Client: What is the target?

Consultant: A transposase from Nitrobacteraceae, possibly just one domain of it.

Client: Where is the site?

Consultant: It spans helices, strands and loops, with basic side chains around an aromatic patch. Structures and binding effects alike are predicted here, not measured.

Client: The target sequence is: MRKGRVLTDEIREKIEQLFASMQKPTAAKIARRLSLKENTVYWYALCNGLLSKKPPSYGRKPYQRNGITINPYTPEHDAMLTEMRIAGHGFTAIAEALTERFGIPRNPHSVHNRSIMLAATADESEAA

The starting 90-residue minibinder is: SKEKLKEAIKEFIKYMEQFDGDYEEEIDFLEKFLESLENGISEDELEDYLEDLEDFKEAYERVHDTSNPYAKEFFEKLEKVIEEVRKLLQ

Structure prediction before any mutation:
């Protein structure tokens, strides 16, 4: 008993429309409605900013994973990152500036990846 | 082999851990996969994980285009996991 996993352009448009029109959309509800596997909808929605209008880990406090302290980007980090990108700074310079300003080590790979994820959610945030 | 699959998964998790929590859901997924492998995984479960990995790859192909300098390493590590799963299902 296999639910659909093929995301045609038509199905992707339906997923996006349902995320926009439903009162409380979730990947599970939309997957059931479209007869799709839940994780197929989940991964698509997560990567395309449909699950929330906020970037990954938004508002999450520092936590432990496998003995390592994880320091999620804060809204203040995201704002400074975005300002510096608009001003034309490279990711190494941004990582150094964020590290100095906030006292949390940031590396250029993390900053670059964060900027991609912020861009993926930014257009929907601007609609607000 | 199963050991090569576990190694590939651990390498992908280690790669993703450098991004300050931005891949937490993805890491959680891979850690559950590792746990299933450690506890004895059925062929049906392994096929379900392969489907999830293929969906994961397709989703990130829309995000990590060729202009992203990290896209190559991201997809190399992901493809290694998929490859090792396919070998076990042969």
């Amino acid at each position: 008993m296999r639910k659909g996993r093929v995301l045609t352009d038509e199905i992707r448009e339906k997923i996006e429309q349902l995320f926009a029109s439903m009162q409380k959309p979730t990947a599970a509800k939309i997957a059931r409605r479209l007869s799709l596997k839940e994780n197929t909808v989940y991964w698509y929605a997560l990567c395309n900013g449909l699950l929330s209008k906020k970037p990954p880990s938004y508002g999450r406090k520092p936590y432990q994973r496998n003995g390592i302290t994880i320091n999620p980007y804060t809204p203040e980090h995201d704002a400074m990152l975005t300002e510096m990108r608009i001003a034309g700074h490279g990711f190494t310079a941004i990582a150094e500036a964020l590290t100095e300003r906030f006292g949390i080590p940031r590396n250029p790979h993390s900053v670059h990846n964060r900027s991609i994820m912020l861009a993926a959610t930014a257009d929907e945030s601007e609609a607000a | 082999s199963k050991e090569k699959l576990k190694e590939a998964i651990k390498e992908f998790i280690k790669y993703m851990e450098q991004f300050d929590g931005d891949y937490e859901e993805e890491i959680d997924f891979l850690e559950k996969f590792l746990e299933s492998l450690e506890n004895g995984i059925s062929e049906d479960e392994l096929e379900d994980y392969l489907e999830d990995l293929e969906d994961f790859k397709e989703a990130y192909e829309r995000v990590h285009d060729t202009s992203n300098p990290y896209a190559k390493e991201f997809f190399e590590k992901l493809e290694k996991v998929i490859e090792e799963v396919r070998k076990l299902l042969q």

What happens with binder replacements Phe19Ser, Val63His and Asn68Gly?

Consultant: Phe19 rests against target His109, Ser110 and Asn113, Val63 against target Cys47, and Asn68 against target Ile116. The mutant ranks lower than the start and is dropped. It has no reliable placement, perhaps because nonpolar contact is lost.

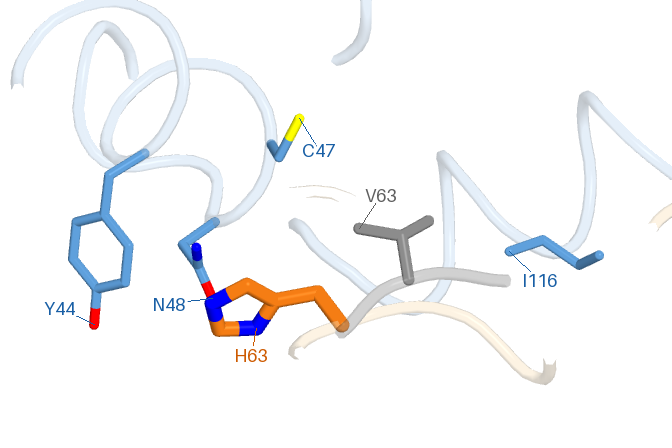
Val63His overlaid on the earlier pose near target Cys47 and Ile116, with the old side chain gray, the new orange and target residues blue. Dashes in these pictures mark polar contacts in a single prediction; the discussion ignores those that don't recur across predictions.

Client: And Glu31Asp, Glu47Arg and Glu54Arg?

Consultant: Glu31 bonds to target Arg65 and Asn66, Glu47 grazes target Arg2, and Glu54 pairs with target Arg5. The ranking is essentially unchanged, so the start stays. The pose is uncertain, leaving this apparent tolerance unexplained.

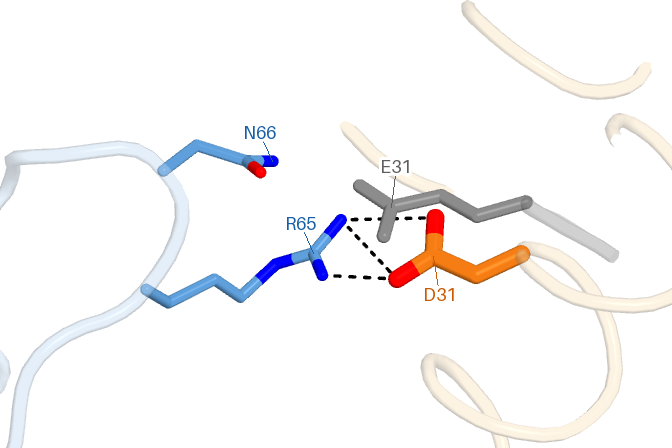
Glu31Asp beside target Arg65 and Asn66.

Client: What about Ile27Trp with Phe75Tyr?

Consultant: Ile27 leans on target Arg65; Phe75 has no lasting contact. Computed binding goes up sharply, making this the best design so far. Trp27 covers target Arg65 and Asn66, while Tyr75 stays off the interface. A broad ring plausibly suits arginine's flat charged group, though neither replacement is isolated.

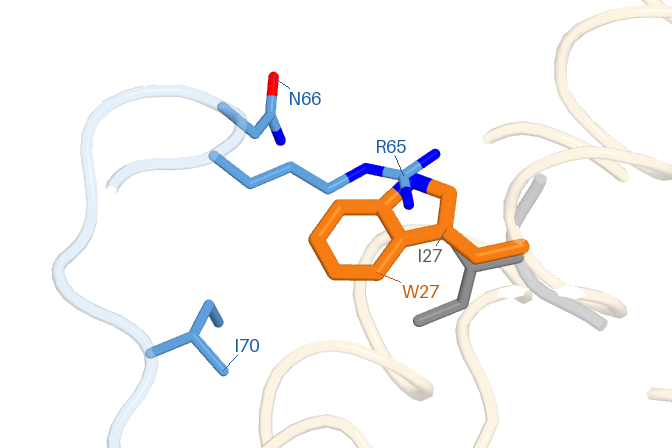
Ile27Trp beside target Arg65, Asn66 and Ile70.

Client: From there, Glu17Val, Phe29Val and Glu31Asp?

Consultant: Glu17 contacts target Asn66 and Ile68, Phe29 meets target Trp43, and Glu31 pairs with target Arg65. This ranks worse and is set aside. Asp31 keeps its salt bridge, but Val17 loses the Asn66 hydrogen bond and Val29 trades Trp43 for target Asn39. Both losses may matter.

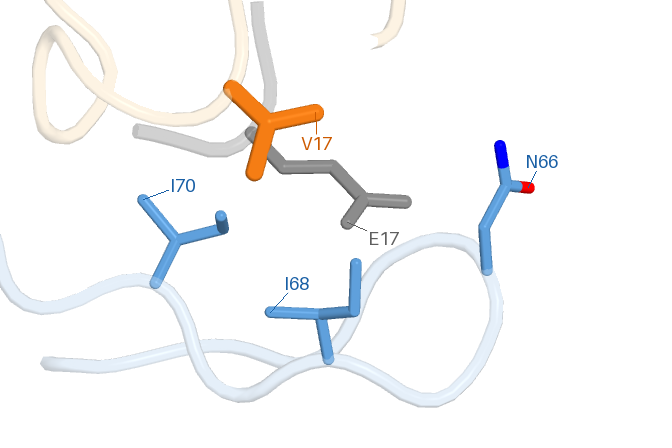
Glu17Val near target Asn66 and Ile68.

Client: How about Glu24Arg, Glu25Met and Arg62Asn?

Consultant: Glu24 bonds to target Tyr63 and Arg65, Glu25 to target Tyr42, and Arg62 lies against target Arg12. The combination is predicted to be very damaging and is discarded. No dependable pose emerges; Arg24 may repel its former partner Arg65.

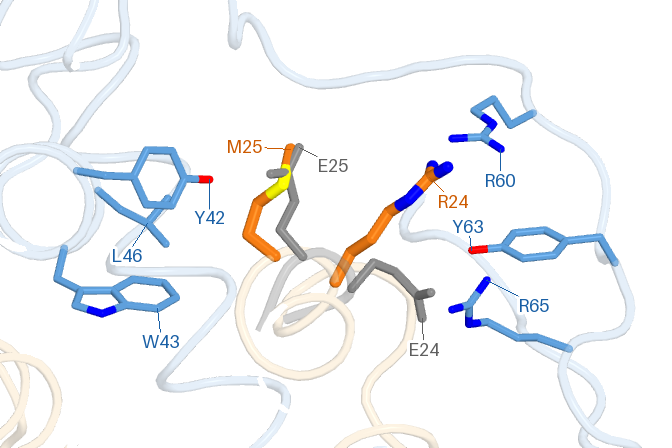
Glu25Met and Glu24Arg near target Tyr42, Tyr63 and Arg65.

Client: Trp27Tyr, Asn68Phe and Pro69Trp?

Consultant: Trp27 covers target Arg65 and Asn66; Asn68 and Pro69 brush target His112 and His109, respectively. Computed binding goes down, so none is kept. Phe68 reaches target Ile116 and Trp69 meets His109, but the smaller Tyr27 loses Asn66, possibly offsetting those gains.

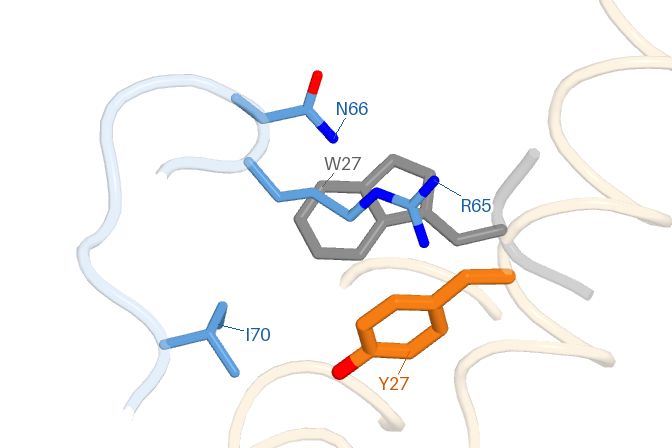
Trp27Tyr beside target Arg65 and Asn66.

Client: What of Phe19Asn, Glu24Met and Asp28Tyr?

Consultant: Phe19 sits against target His109, Ser110 and Asn113, and both acids pair with target Arg65. The mutant ranks far lower and is dropped. Its placement is unresolved, but losing the ring and both charges could explain the fall.

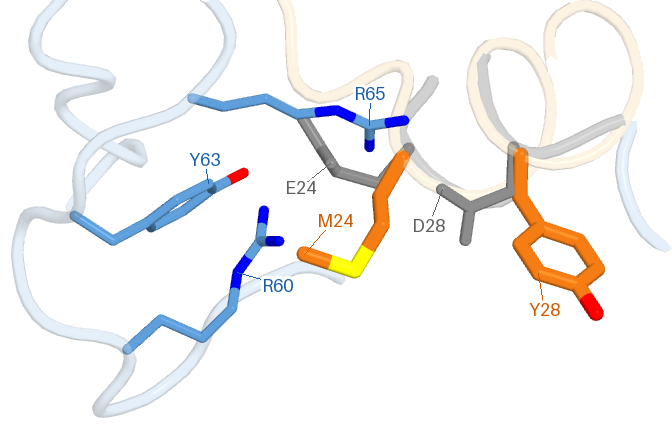
Glu24Met and Asp28Tyr overlaid on the earlier pose near target Arg60, Tyr63 and Arg65.

Client: And Lys4Glu, Glu26Ala and Phe29Tyr?

Consultant: Lys4 has no stable target partner; Glu26 and Phe29 flank target Trp43. The set is predicted to be advantageous and becomes the best design so far. Tyr29 keeps Trp43, Ala26 only skims it, and Glu4 stays clear. Binder Tyr15 gains a hydrogen bond to target His109. Removing charge beside the tryptophan may help, though credit cannot be divided.

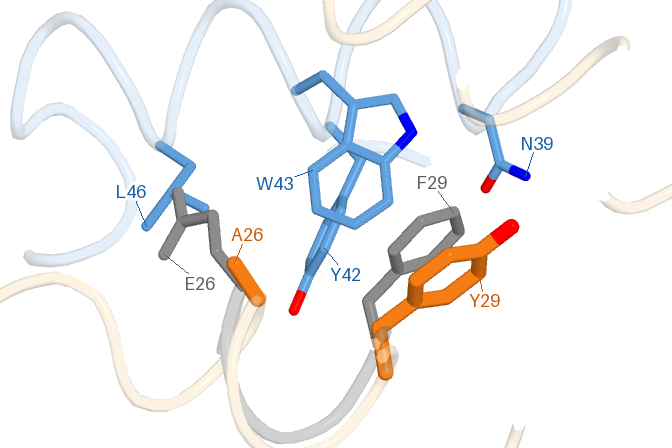
Glu26Ala and Phe29Tyr near target Trp43 and Leu46.

Client: What do Phe56Lys and Ala59Gly do?

Consultant: Both original residues touch target Trp43, with Phe56 also on target Cys47 and Ala59 on target Tyr44. Computed binding drops steeply, so neither stays. Lys56 retains only Trp43, and Gly59 hardly reaches Cys47. Lysine probably suits this nonpolar patch poorly, and glycine can loosen a helix.

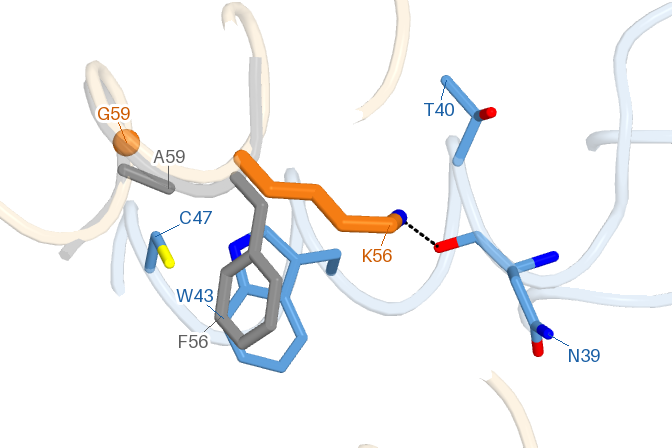
Phe56Lys and Ala59Gly near target Trp43 and Cys47, with the old binder overlaid on the new pose.

Client: Glu25Pro, Ser36Ala and Ala71Leu?

Consultant: Glu25 lies against target Tyr42, Leu46 and Leu51, Ser36 lacks a steady contact, and Ala71 grazes target His112. This ranks higher and is now the best design so far. Pro25 keeps Tyr42 and Leu46, Leu71 reaches target His109, and Ala36 remains uninvolved. Proline may suit both its nonpolar neighbors and its place early in the second helix, though leucine could contribute too.

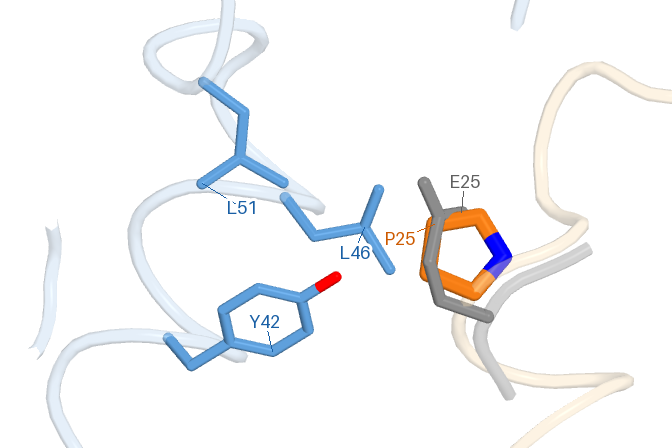
Glu25Pro beside target Tyr42, Leu46 and Leu51.

Client: How do Trp27Asp, Glu51Gln and Asp52His fare?

Consultant: Trp27 rests on target Arg65 and Ile70. Glu51 pairs with target Arg2, Arg5 and Lys37, and Asp52 bonds to target Lys37 and Asn39. The mutant ranks much worse and is discarded. It finds no credible pose, perhaps from losing both ring and acids.

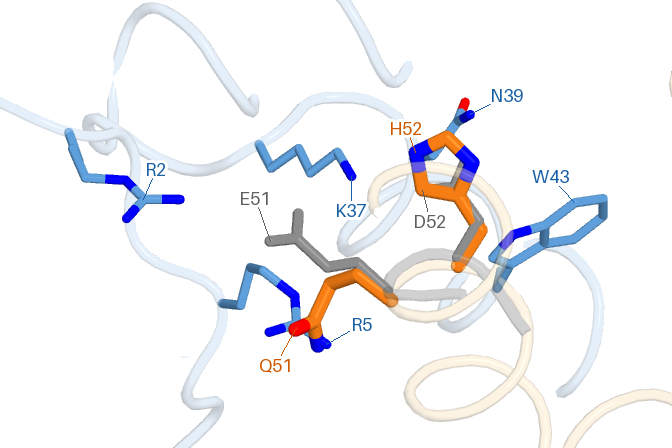
Asp52His and Glu51Gln overlaid on the earlier pose near target Arg2, Arg5, Lys37 and Asn39.

Client: And Tyr15Trp with Glu51Phe?

Consultant: Tyr15 hydrogen-bonds to target His109, and Glu51 engages that same basic cluster. The pair is predicted to be severely damaging and is not kept. The binder shifts, Trp15 disengages, and Phe51 lies against target Arg5 without salt bridges. Bulk apparently cannot replace those polar bonds.

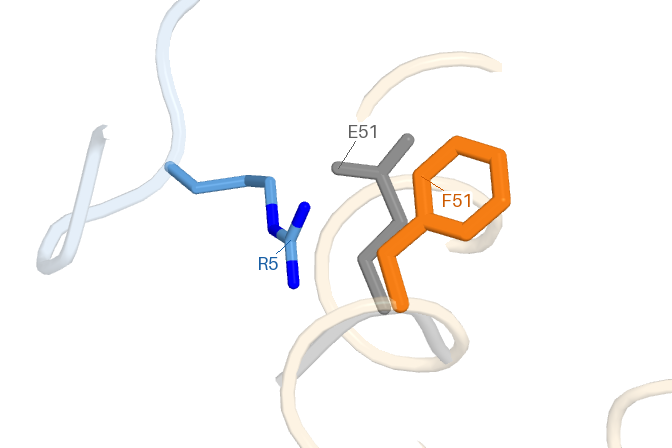
Glu51Phe beside target Arg5, with the old binder overlaid on the new pose.

Client: Tyr15Leu with Gln18Ser?

Consultant: Tyr15 holds target His109, and Gln18 hydrogen-bonds to target Asn107. Computed binding goes far down, so both originals stay. Ser18 bonds to Asn107 through backbone and also to His109, but Leu15 loses contact. Tyrosine's ring and hydroxyl are probably missed.

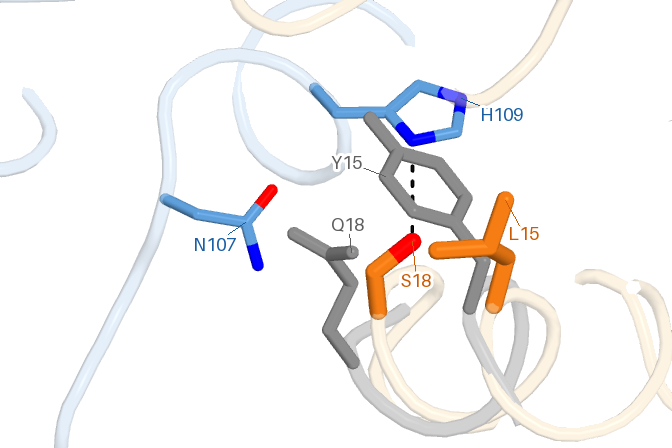
Gln18Ser and Tyr15Leu near target Asn107 and His109.

Client: What about Asp22Ala and Glu51Gln?

Consultant: Asp22 pairs with target Arg114, and Glu51 with target Arg2, Arg5 and Lys37. This ranks far lower and is set aside, with no trustworthy pose. Glutamine preserves glutamate's shape, suggesting that charge matters at one or both positions.

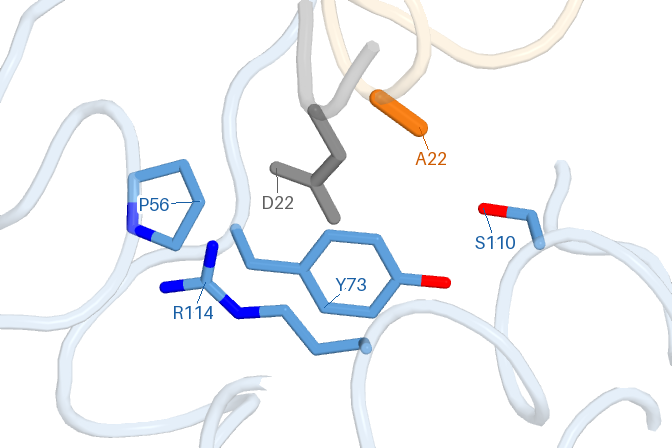
Asp22Ala overlaid on the earlier pose near target Ser110 and Arg114.

Client: And Glu24Val, Asp52Phe and Asp55Trp?

Consultant: These acids pair with target residues: Glu24 with Arg60 and Arg65, Asp52 with Lys37, and Asp55 with Arg5. Replacing them is predicted to be highly damaging, so they remain. The pose is uncertain; nonpolar groups presumably leave those basic residues without partners.

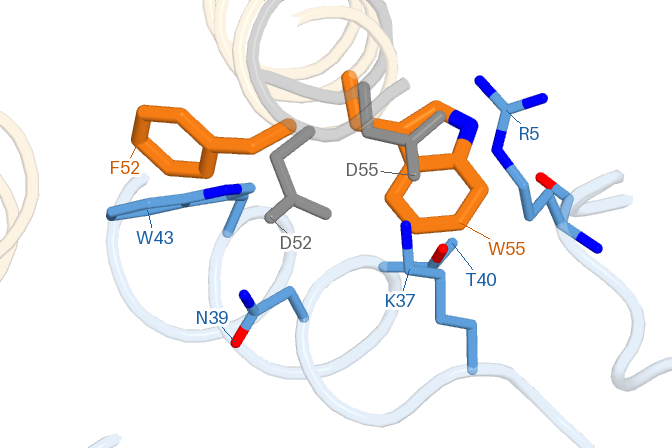
Asp55Trp and Asp52Phe overlaid on the earlier pose near target Arg5, Lys37, Asn39 and Thr40.

Client: Ala26Tyr with Tyr70Ser?

Consultant: Ala26 skims target Trp43 and Leu46; Tyr70 nestles against target Pro108, His109 and His112, hydrogen-bonding to the last. The mutant ranks far worse and is dropped. Tyr26 makes fuller contact, but Ser70 scarcely reaches Pro108 and His109. The missing ring is a likely cost, though crowding by Tyr26 is possible.

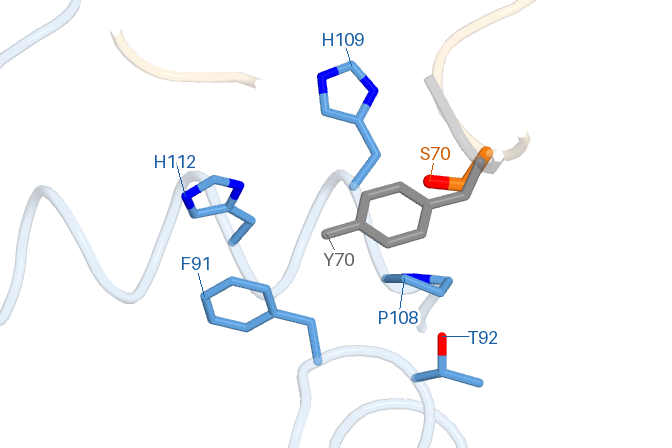
Tyr70Ser near target Pro108, His109 and His112.

Client: What happens with Asp28Glu, Glu51Leu and Leu71Glu?

Consultant: Asp28 pairs with target Arg65, Glu51 holds the basic cluster, and Leu71 touches target His109. Computed binding falls markedly, and none is kept. Glu28 loses its partner, Leu51 meets only target Lys3, and Glu71 leaves His109. The lost salt bridges probably contribute.

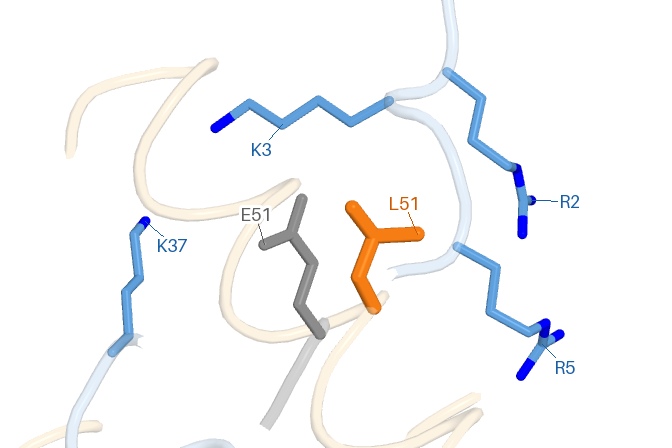
Glu51Leu near target Arg2, Lys3, Arg5 and Lys37.

Client: Which design is best overall?

Consultant: The one combining Ile27Trp, Phe75Tyr, Lys4Glu, Glu26Ala, Phe29Tyr, Glu25Pro, Ser36Ala and Ala71Leu. It ranks far above the start, with a confidently predicted interface.

Its sequence is: SKEELKEAIKEFIKYMEQFDGDYEPAWDYLEKFLEALENGISEDELEDYLEDLEDFKEAYERVHDTSNPYLKEFYEKLEKVIEEVRKLLQ

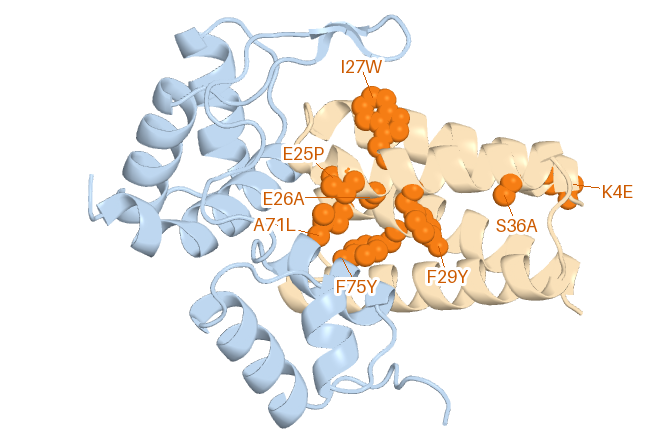
The final complex, with the target pale blue, the binder pale orange and side chains differing from the start as orange spheres.

Client: So what does this target want from a binder?

Consultant: The predictions favor acids facing its basic residues: binder Glu51, Asp52 and Asp55 toward target Arg2, Arg5 and Lys37; binder Glu24 and Asp28 toward target Arg65; and binder Asp22 toward target Arg114.

They also favor rings: binder Trp27 on target Arg65, binder Tyr29 and Phe56 on target Trp43, and binder Tyr15, Phe19 and Tyr70 around target His109, joined by nonpolar Leu71. Compact, uncharged binder Pro25 and Ala26 appear to suit the surface around target Leu46.

Because the replacements come in groups, each preference is an inference. The predictions most consistently argue against removing the charge at binder Glu24 or Glu51, and against trading the interface rings for small or charged side chains.